The target is Rv1608c, a putative peroxiredoxin from Mycobacterium tuberculosis. The site is mostly loop, with a short helical stretch, and combines a leucine-rich segment with a nearby phenylalanine and several charged side chains.

Target sequence: MKTGDTVADFELPDQTGTPRRLSVLLSDGPVVLFFYPAAMTPGCTKEACHFRDLAKEFAEVRASRVGISTDPVRKQAKFAEVRRFDYPLLSDAQGTVAAQFGVKRGLLGKLMPVKRTTFVIDTDRKVLDVISSEFSMDAHADKALATLRAIRSG

The binder is a nanobody of 123 residues, which starts as: DVQLVESGGGLVQPGGSLRLSCAASGRTSRLLAMGWFRQAPGKEREFIGAILLFNGNTYYALSEKGRFTISRDNSKNTLYLQMNSLRPEDTAVYYCAALDADNTDDSDDFDYWGQGTLVTVSS

The predicted pose of the binder on its target:
Amino acid sequence: MKTGDTVADFELPDQTGTPRRLSVLLSDGPVVLFFYPAAMTPGCTKEACHFRDLAKEFAEVRASRVGISTDPVRKQAKFAEVRRFDYPLLSDAQGTVAAQFGVKRGLLGKLMPVKRTTFVIDTDRKVLDVISSEFSMDAHADKALATLRAIRSG
Amino acid sequence: DVQLVESGGGLVQPGGSLRLSCAASGRTSRLLAMGWFRQAPGKEREFIGAILLFNGNTYYALSEKGRFTISRDNSKNTLYLQMNSLRPEDTAVYYCAALDADNTDDSDDFDYWGQGTLVTVSS
Repeated sequence: MKTGDTVADFELPDQTGTPRRLSVLLSDGPVVLFFYPAAMTPGCTKEACHFRDLAKEFAEVRASRVGISTDPVRKQAKFAEVRRFDYPLLSDAQGTVAAQFGVKRGLLGKLMPVKRTTFVIDTDRKVLDVISSEFSMDAHADKALATLRAIRSG
Repeated sequence: DVQLVESGGGLVQPGGSLRLSCAASGRTSRLLAMGWFRQAPGKEREFIGAILLFNGNTYYALSEKGRFTISRDNSKNTLYLQMNSLRPEDTAVYYCAALDADNTDDSDDFDYWGQGTLVTVSS
């Protein structure tokens, strides 16, 4: 999945078990969808908390923040509860959506089911930006926000 | 770039043990994982297992009932493969491989490969 590609619609449960469909999420504006390898790990916690702390900045650009991993709903629920996330964490338990985005790992899948990658998706389901970094946890939210700000001002 | 150099291969009797080493040099701070593969004559390359460098978690694809153990020495950027209870069918060229954390390819292949070290198990 690259910049300019169109994302097929999908539906996954969030941390409360509530179904979330991409097309419905996009009706409120662009979606920043960030894949993380495993809930409640230090790196994923830093990344997800940074997205949380930028709530006002993302609201200013009318973008929704959406986390996604292969963890089950109950683990996403615990993650969101402990860290007080104010946005959905989607459970892609079968890795189907991760495969659709080209971020599902094969050989290392038992250790890291997905590549740490963030997609900025416009309301027409077109990918505006792809941010890939395993070690720069703040880069995902920072670059997504920069892209959305650039589009809004242009 | 990253360079990987395997060592410790050689001739060993059935039932014996051997420890392979893989020295990593260059831009090693960007590596996400390192792993071991082997390729016997006339066969496809076989994934043995890997270790995540940031937390030490290991995965073994090859079902050898615990005969093979992957470990590392962080201070020397060295990956090890301990092989016990060796059998003639373990005869192969053993390769060290490493995965760059910033790999954006859709491929699931490791980015860097050593030249390999030959292990021969023969009576």

All structures and outcomes here are computed predictions, and real binding may differ. Numbering is sequential along each chain and follows no antibody scheme.

At the start, the binder's framework residues Phe37 and Phe47 join Asp108 and Phe110 of CDR3 around target Leu107. Leu52 and Tyr59 of CDR2 cover target Leu111, while Leu32 of CDR1 and Ala101 of CDR3 meet target Glu134 and Phe135. Each design edits the binder, working from the best design so far.

The first design is Asp102His, at a CDR3 aspartate that grazes target Ser133 and Glu134. The predicted strength of binding shrinks slightly. The histidine finds no lasting partner, and binder Phe37 and Phe110 lose their packing against target leucines. The ring may suit this polar edge less well than an acid does.

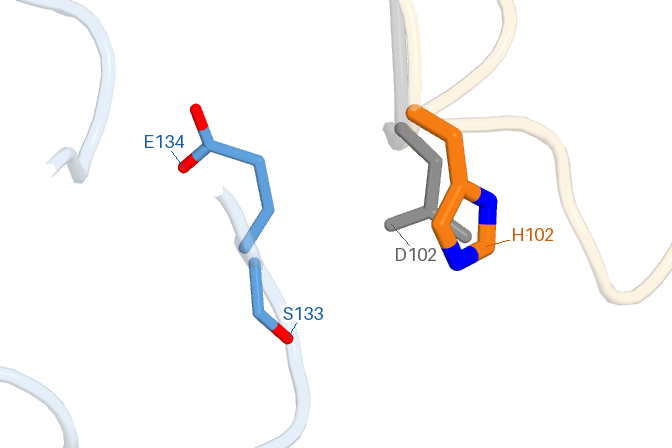
Asp102His is shown with the old side chain in gray, the new one in orange, and target Ser133 and Glu134 in blue. Only one of the repeated predictions is pictured each time, with dashes for its possible hydrogen bonds; a bond that most other predictions lack is treated as absent in the text.

Next come Ala101Phe and Asp106Thr, both in CDR3. The alanine rests against target Glu134 and Phe135, and the aspartate brushes target Gly102 and Lys115. The modelled grip on the target loosens greatly. No reliable pose emerges, so crowding by the new ring is only a guess, and the threonine may contribute.

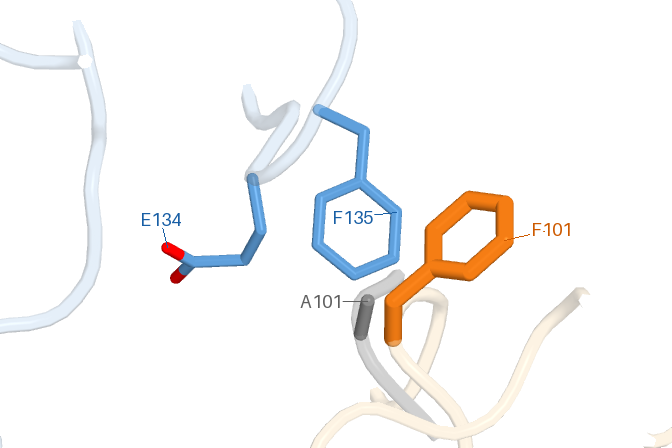
Ala101Phe is shown with target Glu134 and Phe135.

Ala33Val enlarges a CDR1 residue that just reaches target Leu108. We'd expect binding to be slightly weaker than that of the starting design. The valine packs against target Leu108 and Leu111, and binder Phe47 gains target Leu108, but binder Phe110 lets go of target Leu107. The added bulk seems to redistribute the packing without improving it.

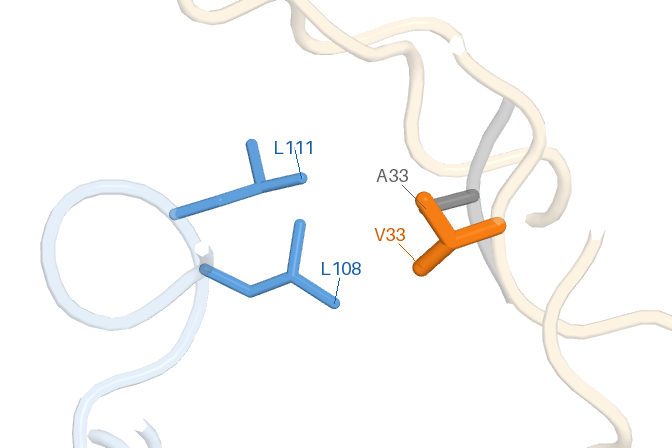
Ala33Val is shown with target Leu108 and Leu111.

Ala101Tyr, on its own, replaces the alanine lying against target Glu134 and Phe135. This variant is predicted to bind much more loosely. It cannot be placed with confidence, and taken with the phenylalanine design it suggests that a large, rigid ring does not fit here.

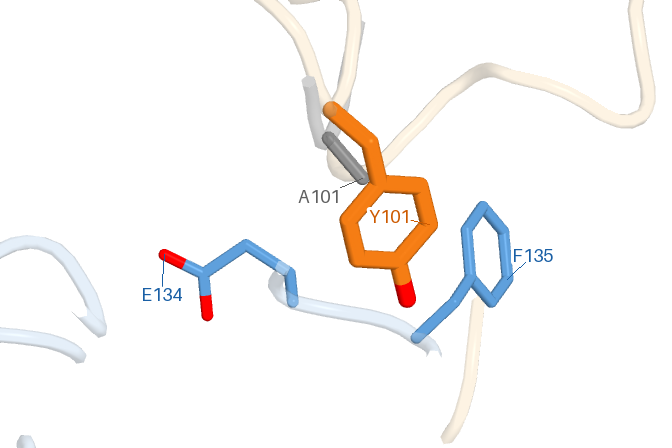
Ala101Tyr is shown with target Glu134 and Phe135.

The next design combines Asn57Arg in CDR2 with Ala101Val, Thr104Glu and Ser107Asp in CDR3. Apart from the alanine's packing, the old contacts are faint: the asparagine with target Leu111, the threonine with target Lys115 and Ser132, and the serine with that same lysine. The computed strength of binding shrinks. With the pose uncertain, no single edit can be blamed.

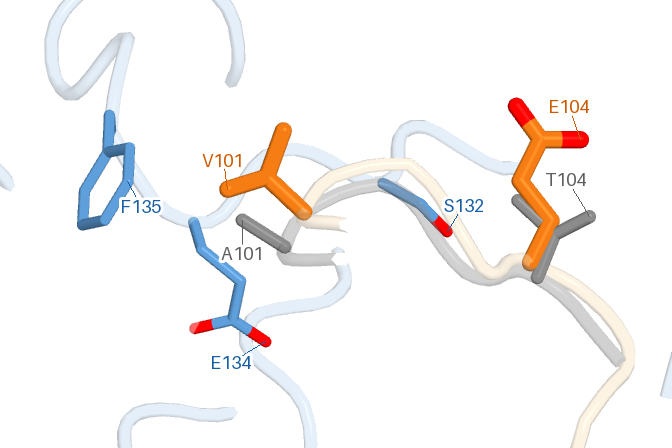
Ala101Val and Thr104Glu are shown with target Ser132, Glu134 and Phe135.

Asp102Tyr returns to the aspartate beside target Ser133 and Glu134. The predicted grip loosens, and there is no dependable pose to inspect. As with histidine, either adding a ring or losing the acid could be responsible.

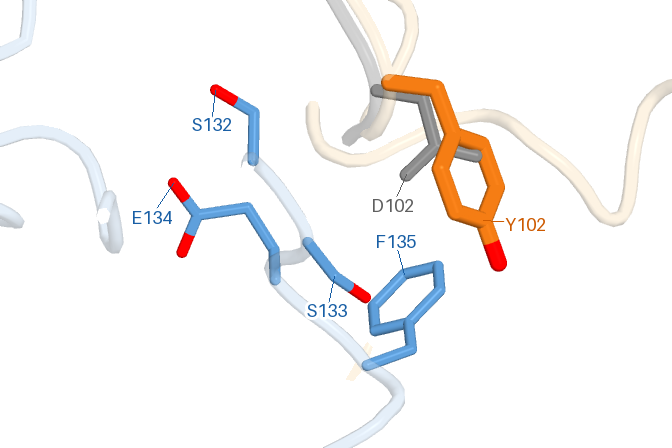
Asp102Tyr is shown with target Ser132 through Phe135.

Asn57Arg now comes with Leu99Val in CDR3. The asparagine only skims target Leu111, and the leucine target Arg105 and Leu108. We'd expect binding to be far stronger than that of the starting design, and this becomes the best design so far. The arginine lies along target Leu111 and hydrogen-bonds to its backbone, while the valine packs against target Leu108. That leucine loses binder Phe110 but gains binder Leu52, and binder Asp109 forms a salt bridge to target Arg105 and a hydrogen bond to the backbone of target Gly106. Arginine's reach probably helps, and the smaller valine may let CDR3 settle, but their shares cannot be separated.

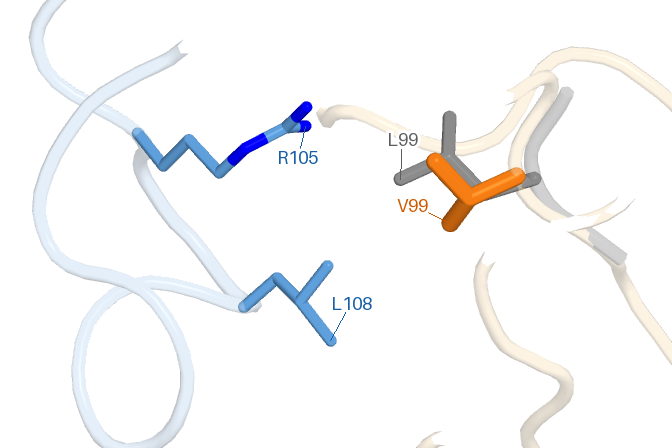
Leu99Val is shown with target Arg105 and Leu108.

With both edits carried forward, the next design adds Arg30Ser, Leu31Arg, Asp102Glu and Thr104Glu. In CDR1, Arg30 has no stable contact and Leu31 grazes target Phe135. Binder Asp102 now bonds to the backbone of target Glu134, and Thr104 still brushes target Lys115 and Ser132. The variant is predicted to bind far more loosely. The pose shifts, with binder Arg31 on target Phe135, Glu102 bonding along target Ser133 to Phe135, and Glu104 pairing with target Arg105. Meanwhile binder Leu32 leaves target Met112 and Phe135, and Leu52 leaves target Leu108. The new polar bonds perhaps fail to repay that lost hydrophobic packing.

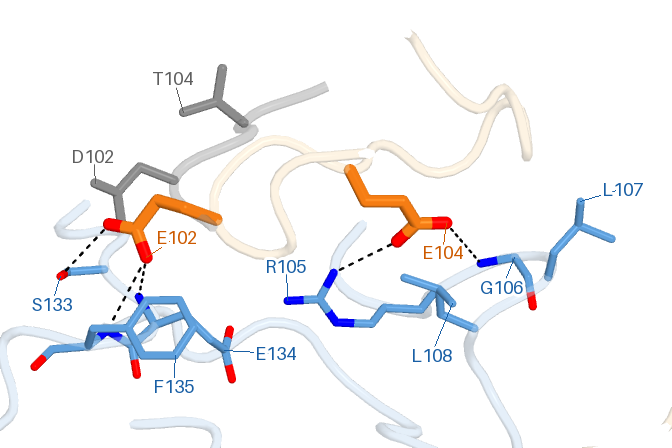
Asp102Glu and Thr104Glu are shown with target Arg105 through Leu108 and Ser133 through Phe135.

Ala101Leu and Thr104Glu replace the alanine on target Glu134 and Phe135 and the threonine near target Lys115 and Ser132. The predicted strength of binding shrinks. The leucine keeps the alanine's partners and the glutamate rests on target Ser132, but binder Asp109 loses its salt bridge, and binder Leu32 and Leu52 lose some packing. These indirect losses may be the cost.

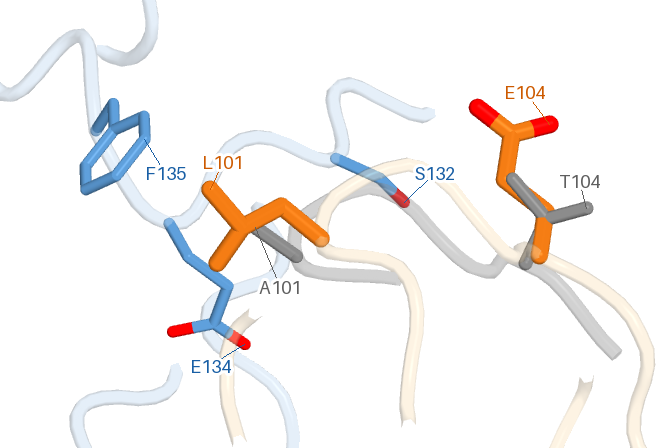
Ala101Leu and Thr104Glu are shown with target Ser132, Glu134 and Phe135.

Ala101Leu is then paired with Ser107Asp, changing the same alanine and a serine that now has no steady partner. The modelled grip loosens. The leucine touches only target Phe135, and the aspartate stays free. Although binder Asn103 gains hydrogen bonds to target Lys115, the salt bridge from binder Asp109 goes again, suggesting that leucine unsettles CDR3 in this setting.

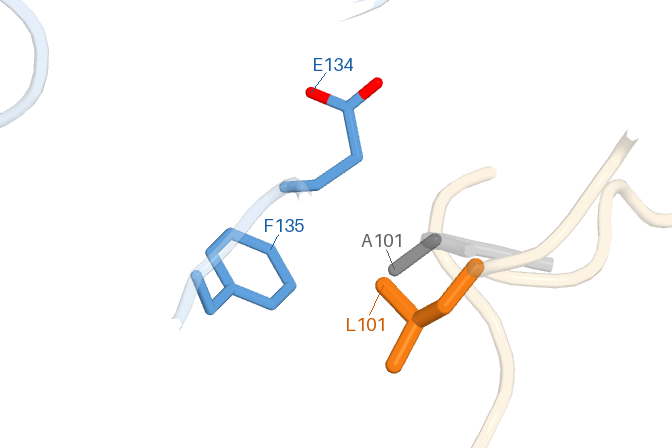
Ala101Leu is shown with target Glu134 and Phe135.

Leu31Arg alone changes the CDR1 leucine at the fringe of target Phe135. We'd expect binding to be far weaker than that of the best design so far. The arginine and binder Phe54 both pack against that ring, but binder Leu32 loses target Met112 and Phe135, and binder Phe37 loses target Leu107. The arginine appears to displace better packing than it brings.

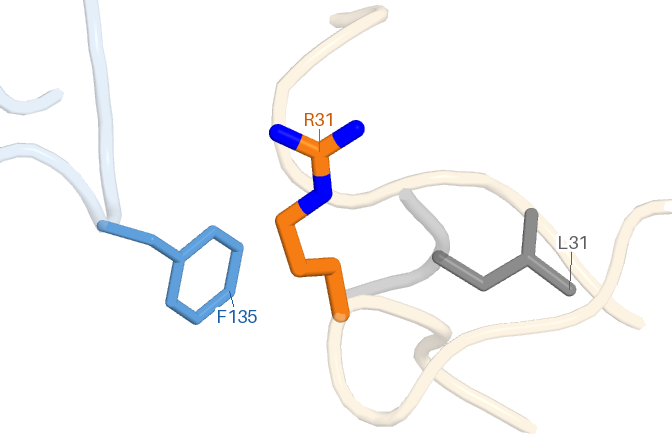
Leu31Arg is shown with target Phe135.

Arg30Ser, Leu31Arg, Ala101Leu and Thr104Glu now come together. Of the old residues, the arginine is free, the leucine and threonine make glancing contacts, and the alanine sits on target Glu134 and Phe135. This variant is predicted to bind more tightly, and all four edits are carried forward. Binder Leu101 reaches target Met112 as well as Glu134 and Phe135, and binder Glu104 forms a salt bridge to target Arg105 while leaning on target Lys115. Binder Arg31, Phe54 and Asp102 gather around target Phe135, and Ser30 stays free. Binder Leu32 again withdraws, but Leu101 plausibly takes over its job. That would explain why edits that fare poorly in other company work together here.

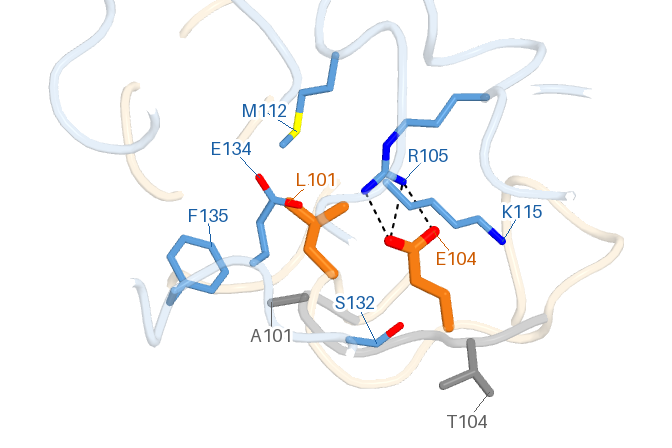
Ala101Leu and Thr104Glu are shown with target Arg105, Met112, Lys115, Ser132, Glu134 and Phe135.

Thr58Tyr and Val99Leu alter a CDR2 threonine that grazes target Leu111 and the valine, now only lightly against target Leu108. The predicted strength of binding probably shrinks. Neither larger side chain gains firm contact, binder Ala33 loses target Leu108, and binder Glu104 comes close to target Glu134, where the like charges may repel.

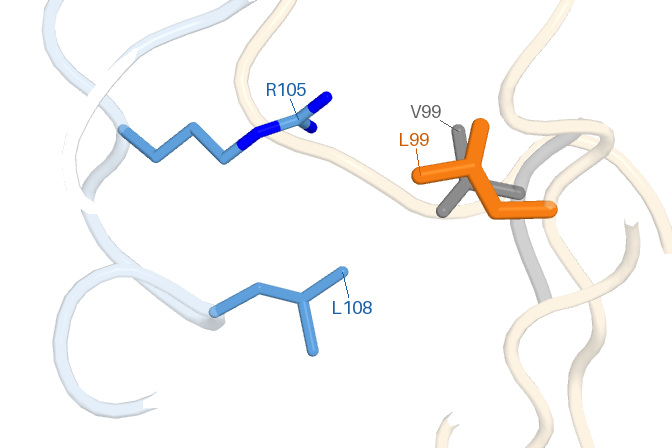
Val99Leu is shown with target Arg105 and Leu108.

The next design carries Thr58Val, Tyr59Glu, Leu101Lys and Phe110Leu. The threonine is peripheral, but the tyrosine covers target Lys110 and Leu111, the leucine spans target Met112, Glu134 and Phe135, and the phenylalanine meets target Leu107 and Leu108. The computed grip loosens greatly, and no trustworthy pose remains. Putting charges at two packing positions while trimming a third likely removes too much hydrophobic surface.

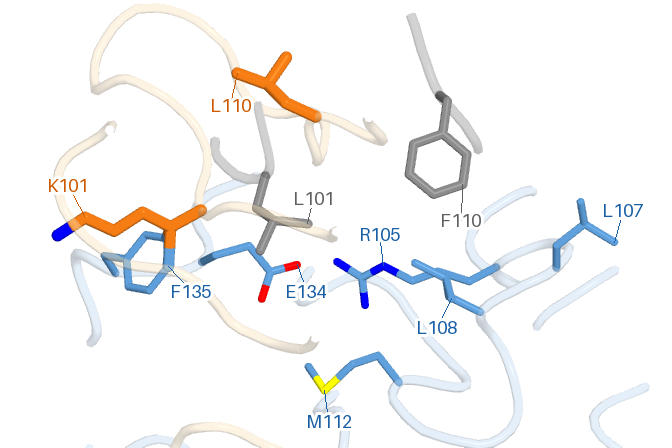
Leu101Lys and Phe110Leu are shown with target Arg105, Leu107, Leu108, Met112, Glu134 and Phe135.

Arg31Ser, Ala33Val, Thr58Lys and Asp102Glu follow. The arginine and aspartate both touch target Phe135, the aspartate also bonds to the backbone of target Glu134, the alanine meets target Leu108, and the threonine skims target Leu111. We'd expect binding to be weaker than that of the best design so far. The new residues keep broadly similar contacts, but binder Arg57 releases target Leu111, binder Leu52 releases target Met112, and binder Glu104 nears target Glu134. The weakened CDR2 hold is a plausible cause.

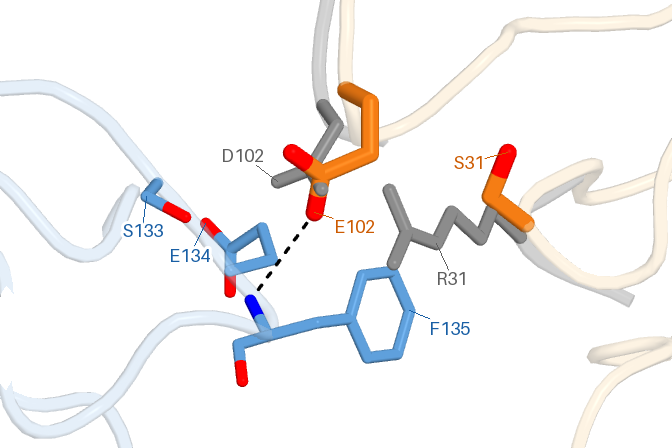
Asp102Glu and Arg31Ser are shown with target Ser133, Glu134 and Phe135.

Another design combines Arg31Leu, Thr58Ala, Glu104Pro and Asp111Glu. The arginine lies on target Phe135 and the glutamate engages target Arg105 and Lys115, whereas the threonine and the CDR3 aspartate touch little or nothing. It is predicted to bind far more loosely. The pose shifts, with the proline on target Ser132 and binder Leu31 out of contact. Binder Leu32 regains its packing, but Leu101 loses target Met112 and Arg57 loses its backbone hydrogen bond. Proline removes the salt bridge and may distort CDR3, though its effect is not isolated.

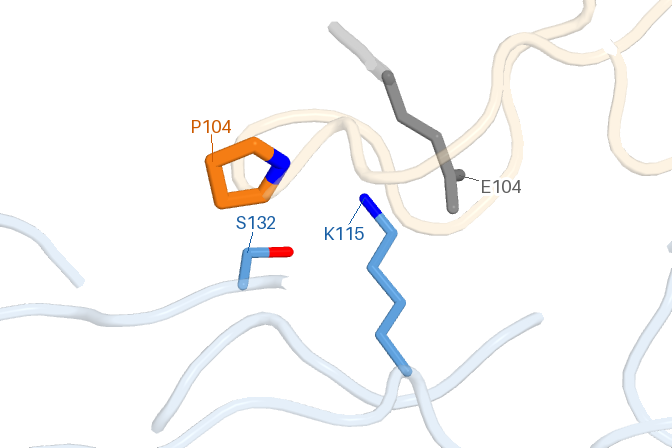
Glu104Pro is shown with target Lys115 and Ser132, with the old binder laid onto the new pose.

Asp102Glu by itself lengthens the acid that touches target Glu134 and Phe135 and bonds to the former's backbone. The predicted strength of binding grows slightly, and the edit is kept. The glutamate hydrogen-bonds to target Ser133 and the backbones of target Glu134 and Phe135, although binder Asp109 slips off target Leu107. The extra methylene presumably lets the carboxylate reach further along the loop. This design differs only by Ala101Leu from the much poorer combination of Arg30Ser, Leu31Arg, Asp102Glu and Thr104Glu, which shows how much the prediction depends on that leucine here.

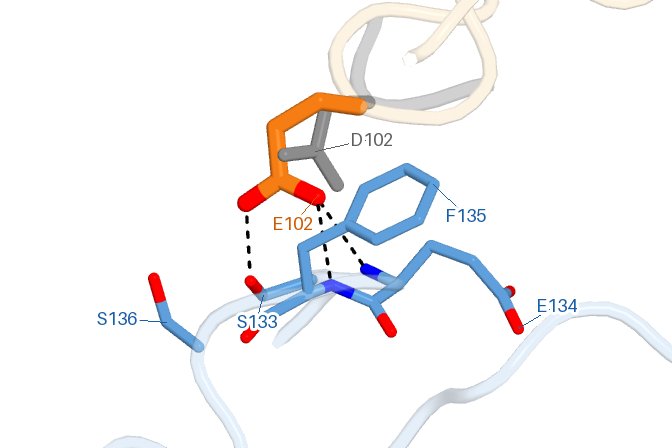
Asp102Glu is shown with target Ser133 through Ser136.

Next are Arg31Leu, Phe54Ser, Leu101Val and Asp111Asn. The arginine, the CDR2 phenylalanine and the leucine all press on target Phe135, while the aspartate is free. The modelled grip loosens greatly. Binder Leu31 scarcely reaches the ring, Ser54 and Asn111 have no lasting partner, and Val101 keeps only target Glu134. Binder Glu102 also loses hydrogen bonds. Dismantling the enclosure around target Phe135 is the likely reason.

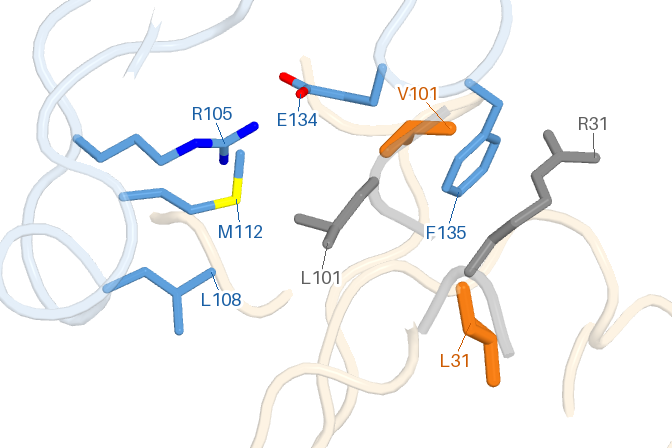
Leu101Val and Arg31Leu are shown with target Arg105, Leu108, Met112, Glu134 and Phe135.

Leu32Phe and Thr58Ala change a leucine that has by now left the interface and the threonine grazing target Leu111. We'd expect binding to be on par with that of the best design so far, which stays unchanged. The phenylalanine finds no partner and the alanine remains marginal, so both positions seem to tolerate these changes because they do little at the interface.

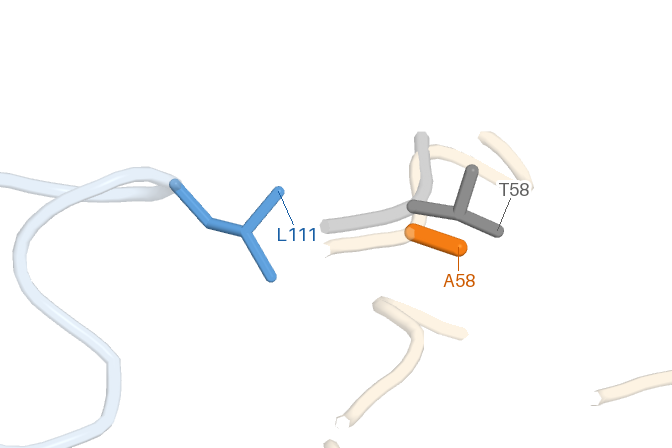
Thr58Ala is shown with target Leu111.

The best design overall carries Arg30Ser, Leu31Arg, Asn57Arg, Leu99Val, Ala101Leu, Asp102Glu and Thr104Glu. It is predicted to bind far more strongly than the starting design, with a confidently modelled interface.

Final sequence: DVQLVESGGGLVQPGGSLRLSCAASGRTSSRLAMGWFRQAPGKEREFIGAILLFNGRTYYALSEKGRFTISRDNSKNTLYLQMNSLRPEDTAVYYCAAVDLENEDDSDDFDYWGQGTLVTVSS

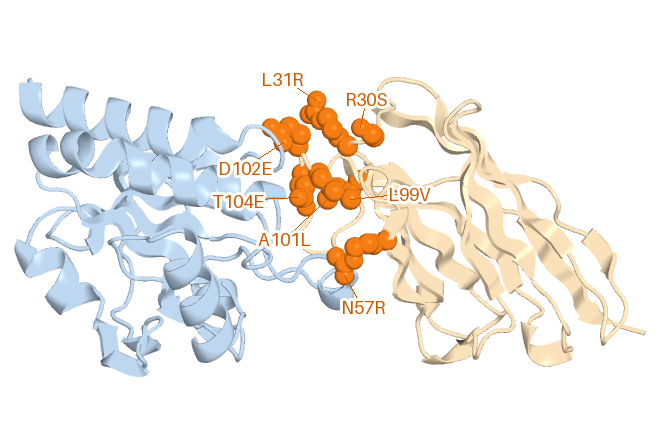
The final complex is shown with the target in pale blue, the binder in pale orange, and the side chains that differ from the start as orange spheres.

For this target, the predictions favor hydrophobic cover over two patches. At the leucine-rich one, binder Phe37, Phe47 and Phe110 surround target Leu107, a small Ala33 meets target Leu108, and Leu52 and Tyr59 cover target Leu111. The long binder Arg57 bonds to the backbone there and is favored together with a compact Val99. At the other patch, binder Arg31, Phe54 and Leu101 enclose target Phe135, with the leucine also reaching target Met112. Along the rim, the predictions favor long acids, with binder Glu102 against target Ser133 to Phe135 and binder Glu104 paired with target Arg105.

They disfavor rings at binder positions 101 and 102, and combinations that put charges at 59 and 101, strip the packing from target Phe135, or bring binder Glu104 close to target Glu134. Binder Arg31 and Leu101 are favored as part of a set with Ser30 and Glu104, so the predictions argue against introducing either alone.